Our target is a DUF4326 domain-containing protein from an uncultured Flavobacterium, and the sequence we work with may be just one domain of it.

Target sequence: MAENFQQELDIIKENKSLYGHLVKNKYRDGNDGIYIGRGSKWGNQWTHLAHTTAPYVVNSREEAVVMHRRNLIKMIRNNEIKLSDLAELADKTLICFCSPDFCHGHTLSAAAHWAKLELQKQGR

The site is built largely from the target's loops, including H48 to A54 and F97 to D101, along with the stretch from N25 to R28 and a few neighbours such as R38 and R61. Against it we set a helical minibinder of 94 residues.

Starting binder: NRMREKLEEVLKILKKAKETFPKNPEKFKEAVNKQAKIILEAEKDIKNEKLRNELLITKDNVLEVVDSIAKFPDSAVRKAIDELISVVKKILSA

The two are predicted to dock like this:
Amino acid sequence: MAENFQQELDIIKENKSLYGHLVKNKYRDGNDGIYIGRGSKWGNQWTHLAHTTAPYVVNSREEAVVMHRRNLIKMIRNNEIKLSDLAELADKTLICFCSPDFCHGHTLSAAAHWAKLELQKQGR
Amino acid sequence: NRMREKLEEVLKILKKAKETFPKNPEKFKEAVNKQAKIILEAEKDIKNEKLRNELLITKDNVLEVVDSIAKFPDSAVRKAIDELISVVKKILSA
Repeated sequence: MAENFQQELDIIKENKSLYGHLVKNKYRDGNDGIYIGRGSKWGNQWTHLAHTTAPYVVNSREEAVVMHRRNLIKMIRNNEIKLSDLAELADKTLICFCSPDFCHGHTLSAAAHWAKLELQKQGR
Repeated sequence: NRMREKLEEVLKILKKAKETFPKNPEKFKEAVNKQAKIILEAEKDIKNEKLRNELLITKDNVLEVVDSIAKFPDSAVRKAIDELISVVKKILSA
């Protein structure tokens, strides 16, 4: 059966623990890294905030990051994203605006690490 | 013109917001939301697509920082506001 919302959120929080050192905030930590915010291919399309340019509005930050994760998994399963592009984020500093809170950057870093290992298994 | 008048109002709001931060966080958040709404009303009339996109992205980033304002050092919040002011000024001087 599919994971429930709380299980999905707990996974994102665990990824923050594992990969949080890679996810930096532009205004707090500088911008020396790969930009993953809105306007980039890695931006989160889901927001709980009013007056943004995001196409999808939800009721909480938790919902926004869970929806992003669900969509990323769907894109991977449907080959809508190159694993090599995702793997390029592995172990790289990622620049966003929601750190130190958990965010889509923690999901991206975890998925990038997974993609790197998956490509190694395939000899790629 | 109307776009210029709206962006000049945005500048006034942002500069005043810097004066109230961090002493009055509710007033600061209110001001940030007000200017974001005005930017959305004005952006359609900004002909330079690159500057329009920079404005919209920077505005969104400010909204993100302000939403979690208690988790940022004051200097990070001020940097975010200053970057948005800089972008608005670039558009007004174009």

The binder's third helix lies across the site, flanked by its second and fourth. Each variant makes one swap in the working design, the best we have so far, and is compared with it. All the structures and outcomes here are computed, and none has been measured in an experiment.

We begin with D67->T, in the binder's third helix, which probably leaves it binding the target less tightly. The aspartate hydrogen-bonds to the target's H48, forms a salt bridge with its R61 and rests against its L49. Threonine keeps only L49, and the binder's S68 loses its hydrogen bonds too. The missing negative charge is a likely cause, so D67 stays.

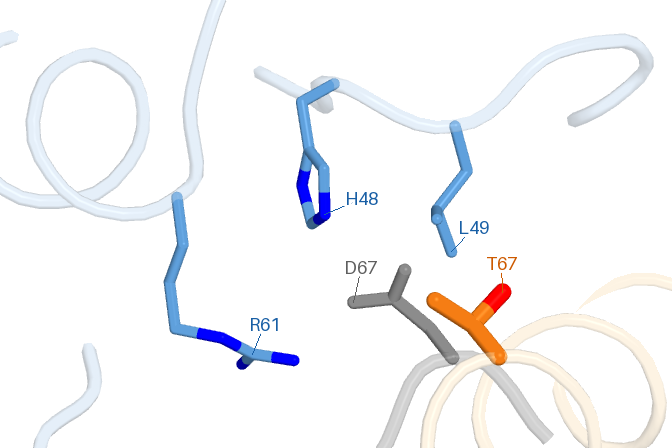
D67->T beside the target's H48, L49 and R61, with the old side chain gray, the new one orange and target residues blue. Dashes in these pictures mark polar contacts in a single prediction; the discussion ignores those that don't recur across predictions.

Binding by the A76->Q variant, altered in the fourth helix, is predicted to resemble that of the working design. Alanine touches the target's Y27, and the longer glutamine reaches its R28 as well. Meanwhile the binder's S68 and K71 give up contacts with the target's D101 and P100, which may offset the extra reach. We keep alanine.

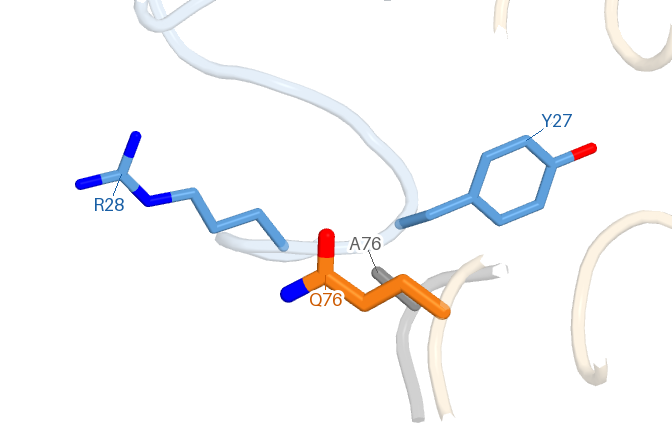
A76->Q with the target's Y27 and R28.

With K71->R, at the end of the third helix, the binder likely ranks alongside the working design. Both side chains are positive and both form a salt bridge with the target's D101, although arginine loses lysine's contact with the target's P100. Either seems to serve, and lysine remains.

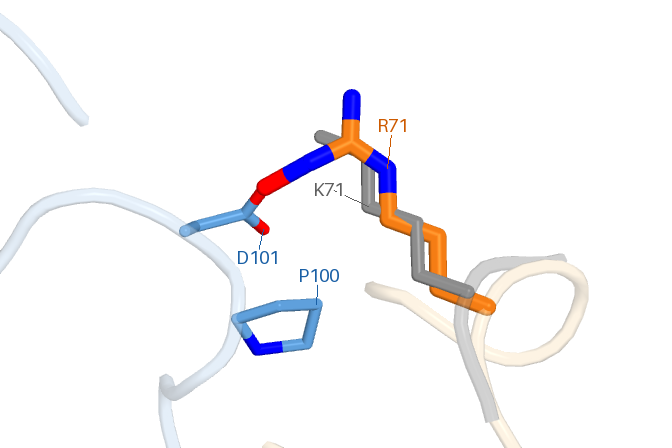
K71->R near the target's P100 and D101.

Now L40->S, in the second helix, whose binding is probably indistinguishable from the working design's. Leucine leans on the target's H51, whereas serine hydrogen-bonds to that residue's backbone. The binder's D60 also picks up a salt bridge with the target's R38. Trading nonpolar contact for polar contact apparently comes out even, and we stay with leucine.

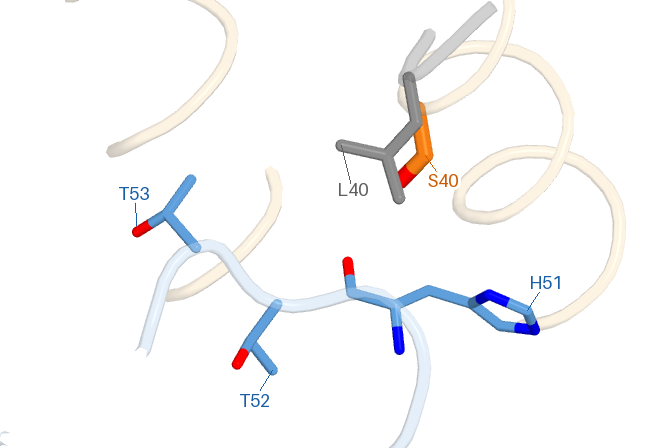
L40->S next to the target's H51, T52 and T53.

The binder with V65->F, in the third helix, should bind far more avidly than the working design. Valine touches only the target's Y27, while phenylalanine spans Y27 and N25. The neighbours rearrange as well: the binder's D60 replaces its E64 as the salt-bridge partner of the target's R38, and the binder's N61 gains a hydrogen bond to the target's Y35. I would infer that the large ring fills space valine leaves open and seats the helix better. This becomes our working design.

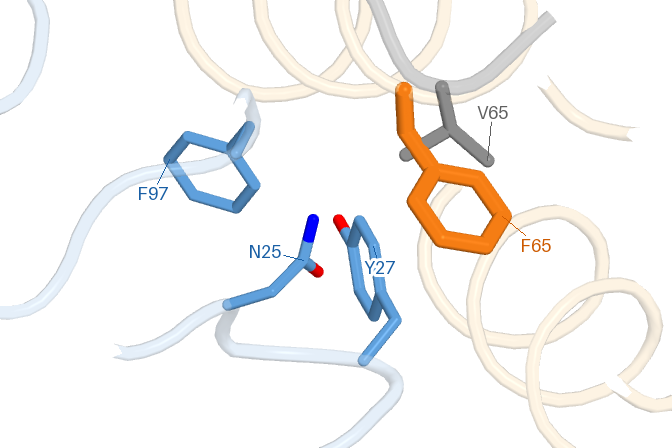
V65->F among the target's N25, Y27 and F97.

Probably, A94->Q leaves the binder holding the target just as tightly. This is the last residue of the chain, and neither alanine nor glutamine makes lasting contact with the target, so there is little to gain or lose. We leave it as it was.

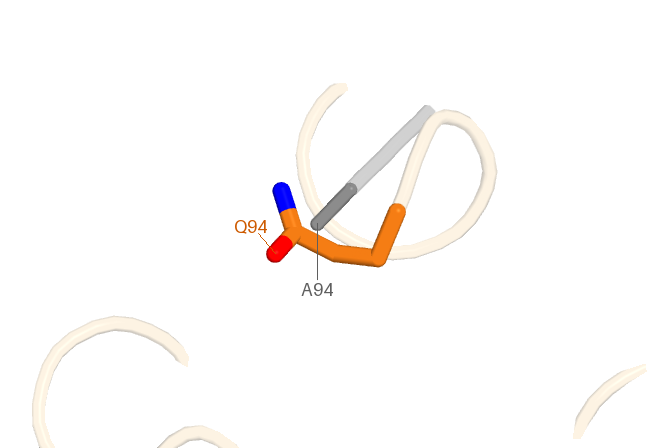
A94->Q, with no target residue close enough to be drawn.

For E64->K, back in the third helix, predicted binding resembles that of the working design. Glutamate now lies against the target's F97 and C98, and lysine does the same, while the binder's S68 and I69 add hydrogen bonds to the target's D101. Since reversing the charge makes no clear difference, the side chain's carbon stem may be what counts. E64 is retained.

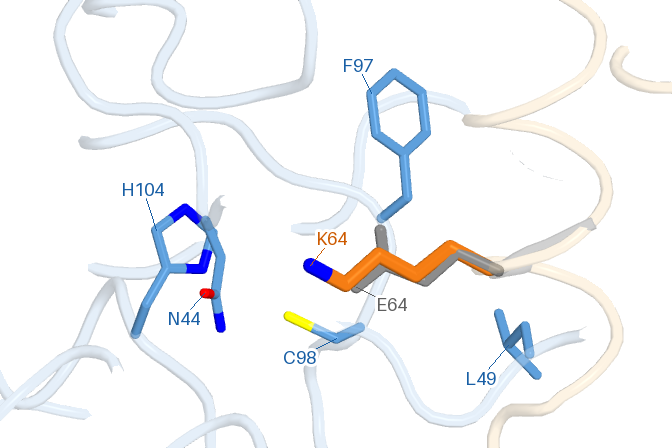
E64->K with the target's L49, F97 and C98.

With L63->Q, one position earlier, the binder likely ranks level with the working design. Leucine's contact with the target's H51 gives way to a hydrogen bond from glutamine to the backbone of its A50. As at binder position 40, exposed backbone in this target loop seems to offer a polar side chain fair compensation. We keep leucine.

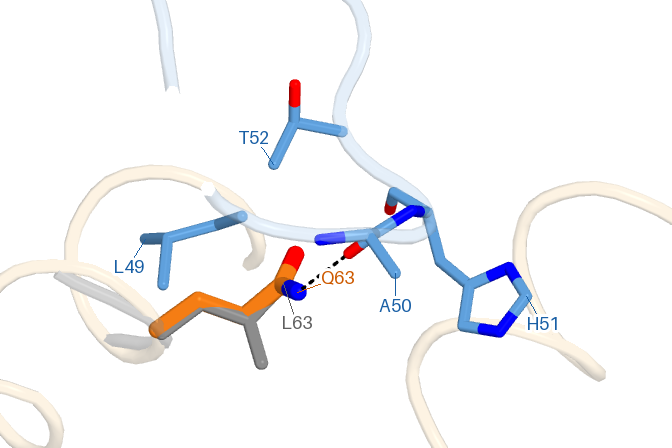
L63->Q beside the target's L49, A50, H51 and T52.

Next is N61->L, also in the third helix, and it is probably far looser than the working design. The binder's asparagine hydrogen-bonds to the target's Y35 and touches its F97; leucine keeps only F97. The target's R38 also switches from the binder's D60 back to E64. This spot may need a compact polar side chain, so asparagine stays.

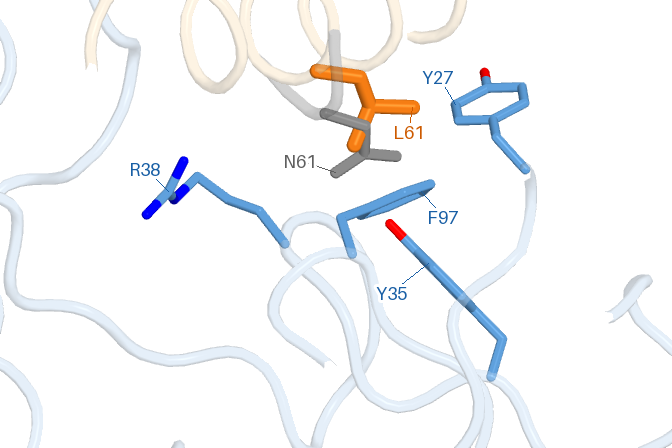
N61->L among the target's Y27, Y35, R38 and F97.

The binder with E83->R, in the fourth helix, should bind far less avidly than the working design. Glutamate forms a salt bridge with the target's K26, and both hydrogen-bonds to and lies against its Y27. Arginine loses all of that and brings a positive charge close to K26. Turning attraction into repulsion is a plausible explanation, and we keep E83.

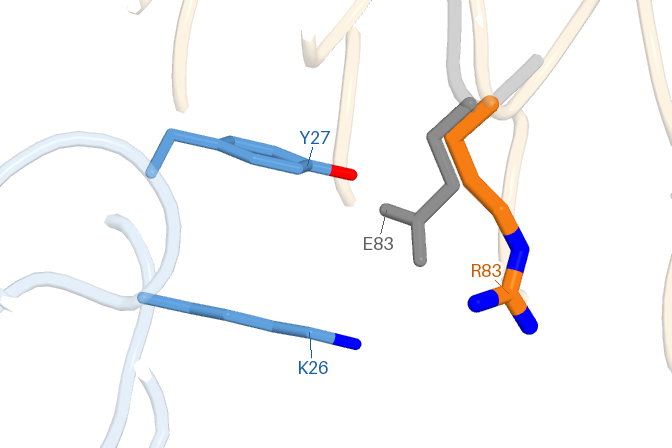
E83->R facing the target's K26 and Y27.

A turn back along that helix, A80->G probably leaves the binder gripping the target far less tightly. Alanine's methyl group sits against the target's Y27, which glycine hardly reaches, and the bond between the binder's N61 and the target's Y35 disappears. Glycine also tends to destabilize helices, so both packing and shape may suffer. Alanine remains.

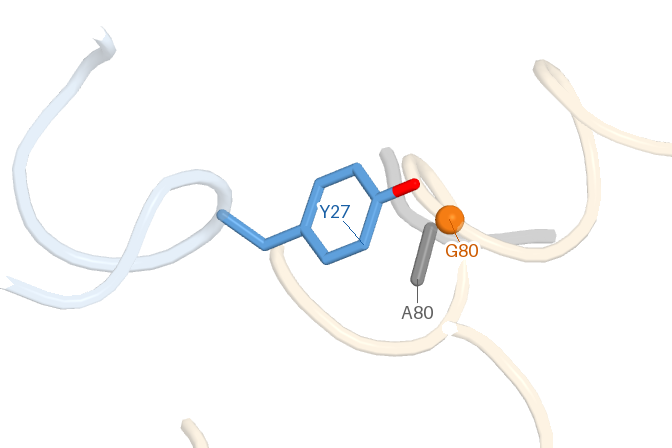
A80->G beside the target's Y27.

Binding by the E64->L variant is expected to match that of the working design. Leucine preserves the contacts with the target's F97 and C98 and adds its L49. Negative, positive and nonpolar side chains have now fared alike at this third-helix position, suggesting that it offers surface contact with little regard for charge. We carry on with glutamate.

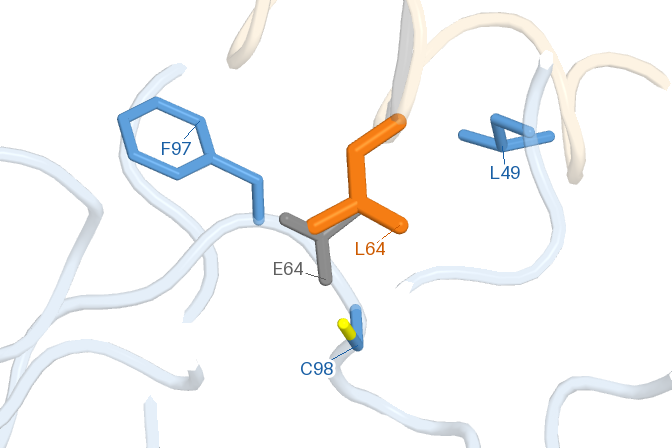
E64->L with the target's L49, F97 and C98.

With N61->H, the binder likely ranks far below the working design. On paper this looks attractive: histidine keeps the hydrogen bond to the target's Y35 and the contact with its F97, and adds a hydrogen bond to its Y27. Yet the target's R38 again leaves the binder's D60 for E64. So the Y35 bond alone is not enough. Leucine and histidine are both bulkier than asparagine, and my inference is that either disturbs how the third helix sits. N61 stays.

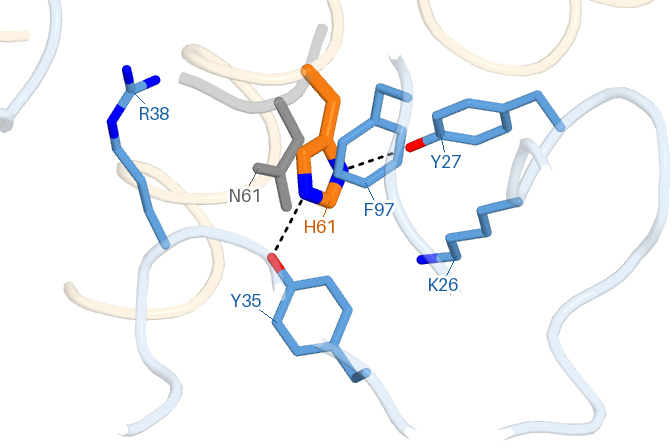
N61->H among the target's Y27, Y35, R38 and F97.

Now F72->Q, in the loop between the third and fourth helices, which is probably tighter than the working design. Phenylalanine lies against the target's R28 and P100. Glutamine instead hydrogen-bonds to R28 and to the backbone of the target's S99, and the binder's K71 gains a backbone hydrogen bond to R28 and contact with P100 and D101. An amide can both donate and accept hydrogen bonds, which seems to suit this polar edge better than a ring does. We adopt it, so the working design carries F65 and Q72.

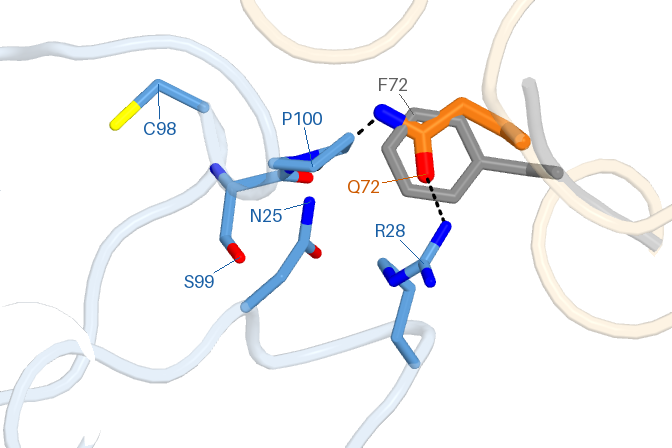
F72->Q near the target's R28, S99 and P100.

The binder with A36->G, in the second helix, should bind about as avidly as the working design. Alanine only grazes the target's H51, and so does glycine. Unlike the methyl group at binder position 80, this one appears to contribute little. We leave alanine in place.

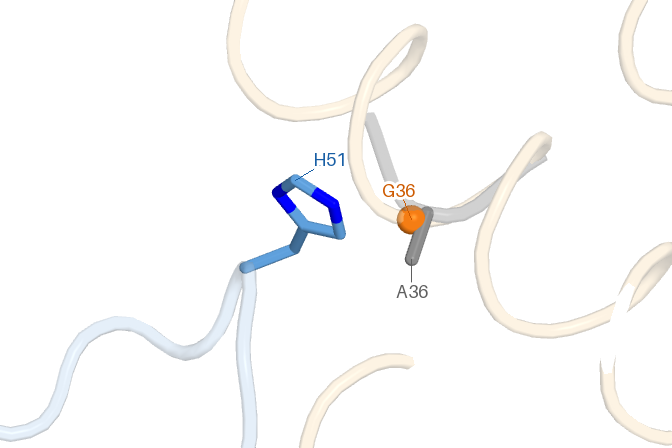
A36->G near the target's H51.

Probably, T58->S in the third helix leaves the binder holding the target less tightly. Both residues only brush the target's Y27, so their own contacts do not explain the result. The binder's V62 does lose its contact with Y27, which hints that threonine's methyl group supports the local packing. We keep T58.

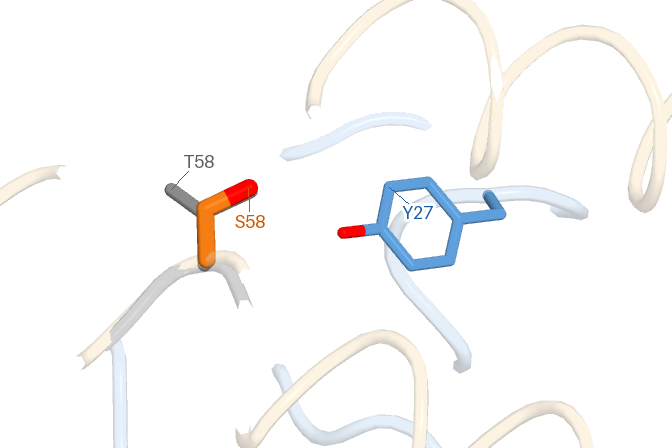
T58->S near the target's Y27.

Predicted binding for K37->R, in the second helix, resembles that of the working design. Lysine and arginine both lie against the target's H51, and nothing else shifts. Either long, positive side chain seems to do the job, and lysine stays.

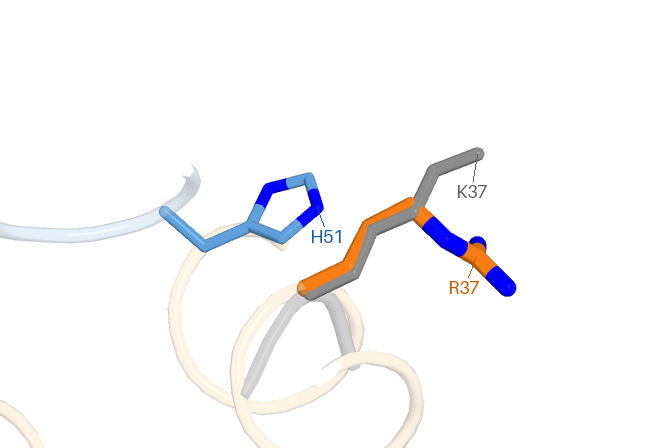
K37->R beside the target's H51.

With A36->D, next door, the binder likely ranks far below the working design. Alanine's faint contact with the target's H51 vanishes, and aspartate finds no stable partner. The binder's K37 and L56 lose their hold on the target's H51 and T53, and the target's R38 again passes from the binder's D60 to E64. Since glycine is tolerated here, the trouble is presumably the added charge or bulk unsettling the neighbours. We keep alanine.

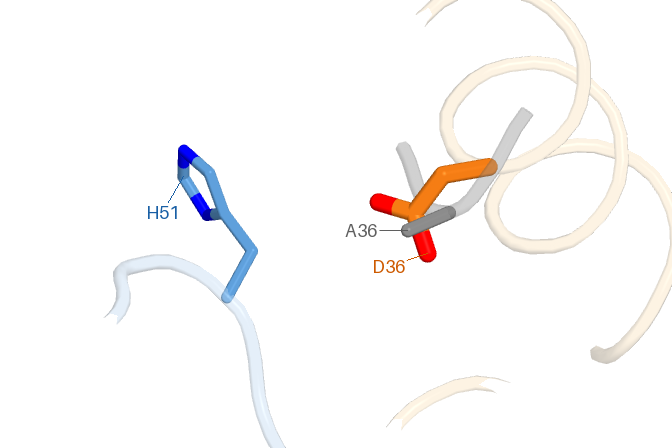
A36->D near the target's H51.

Then S68->E, in the third helix, is probably indistinguishable in binding from the working design. Serine makes only glancing contact with the target's R61, C98 and D101. Glutamate puts a negative charge near D101, which we might expect to hurt, and the contacts do not explain why it is tolerated. Serine stays.

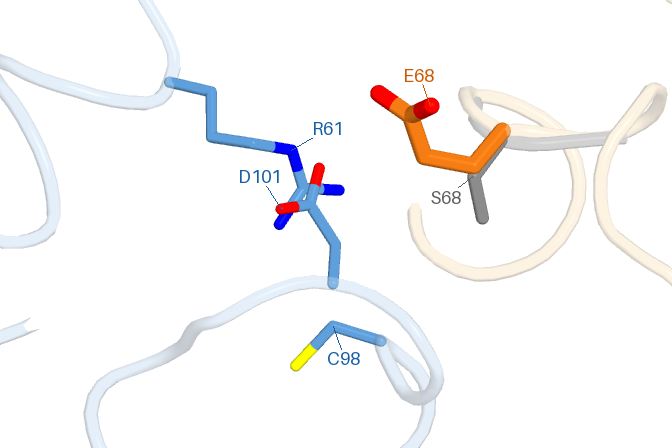
S68->E with the target's R61, C98 and D101.

The best design overall therefore carries V65->F and F72->Q. It is predicted to bind far better than the starting binder, and its interface is modelled with confidence.

Final binder: NRMREKLEEVLKILKKAKETFPKNPEKFKEAVNKQAKIILEAEKDIKNEKLRNELLITKDNVLEFVDSIAKQPDSAVRKAIDELISVVKKILSA

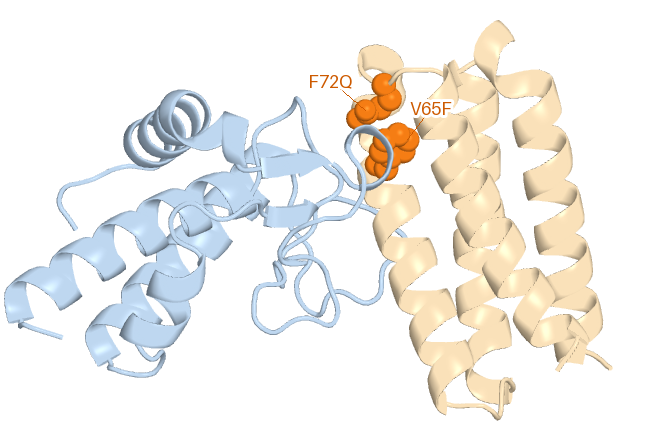
The whole final complex, with the target pale blue, the binder pale orange and the side chains that differ from the start as orange spheres.

So what does this target want? The predictions favor close packing around its Y27, with a large aromatic ring at binder position 65, alanine's methyl group at 80 and threonine in support at 58. They favor acidic side chains at binder positions 83 and 67, facing the target's K26 and R61. They also favor well-fitted amides: the binder's N61 against the target's Y35, and Q72 against its R28 and the S99 backbone.

Lysine or arginine serves at binder positions 37 and 71, and positions 40, 63, 64, 68, 76 and 94 accept the swaps tried without a predicted gain. The binder's L56, K59 and D60 contact the target's H51 to T53 loop, but we have not varied them.

The predictions argue against a positive charge at binder position 83, losing the acid at 67, trimming 58 or 80, enlarging 61 and putting aspartate at 36. In every variant with a large predicted drop, the target's R38 returns to the binder's E64, which may signal a poorer seating. So judge a swap by what happens across the whole interface, because a side chain can add contacts of its own while predicted binding falls.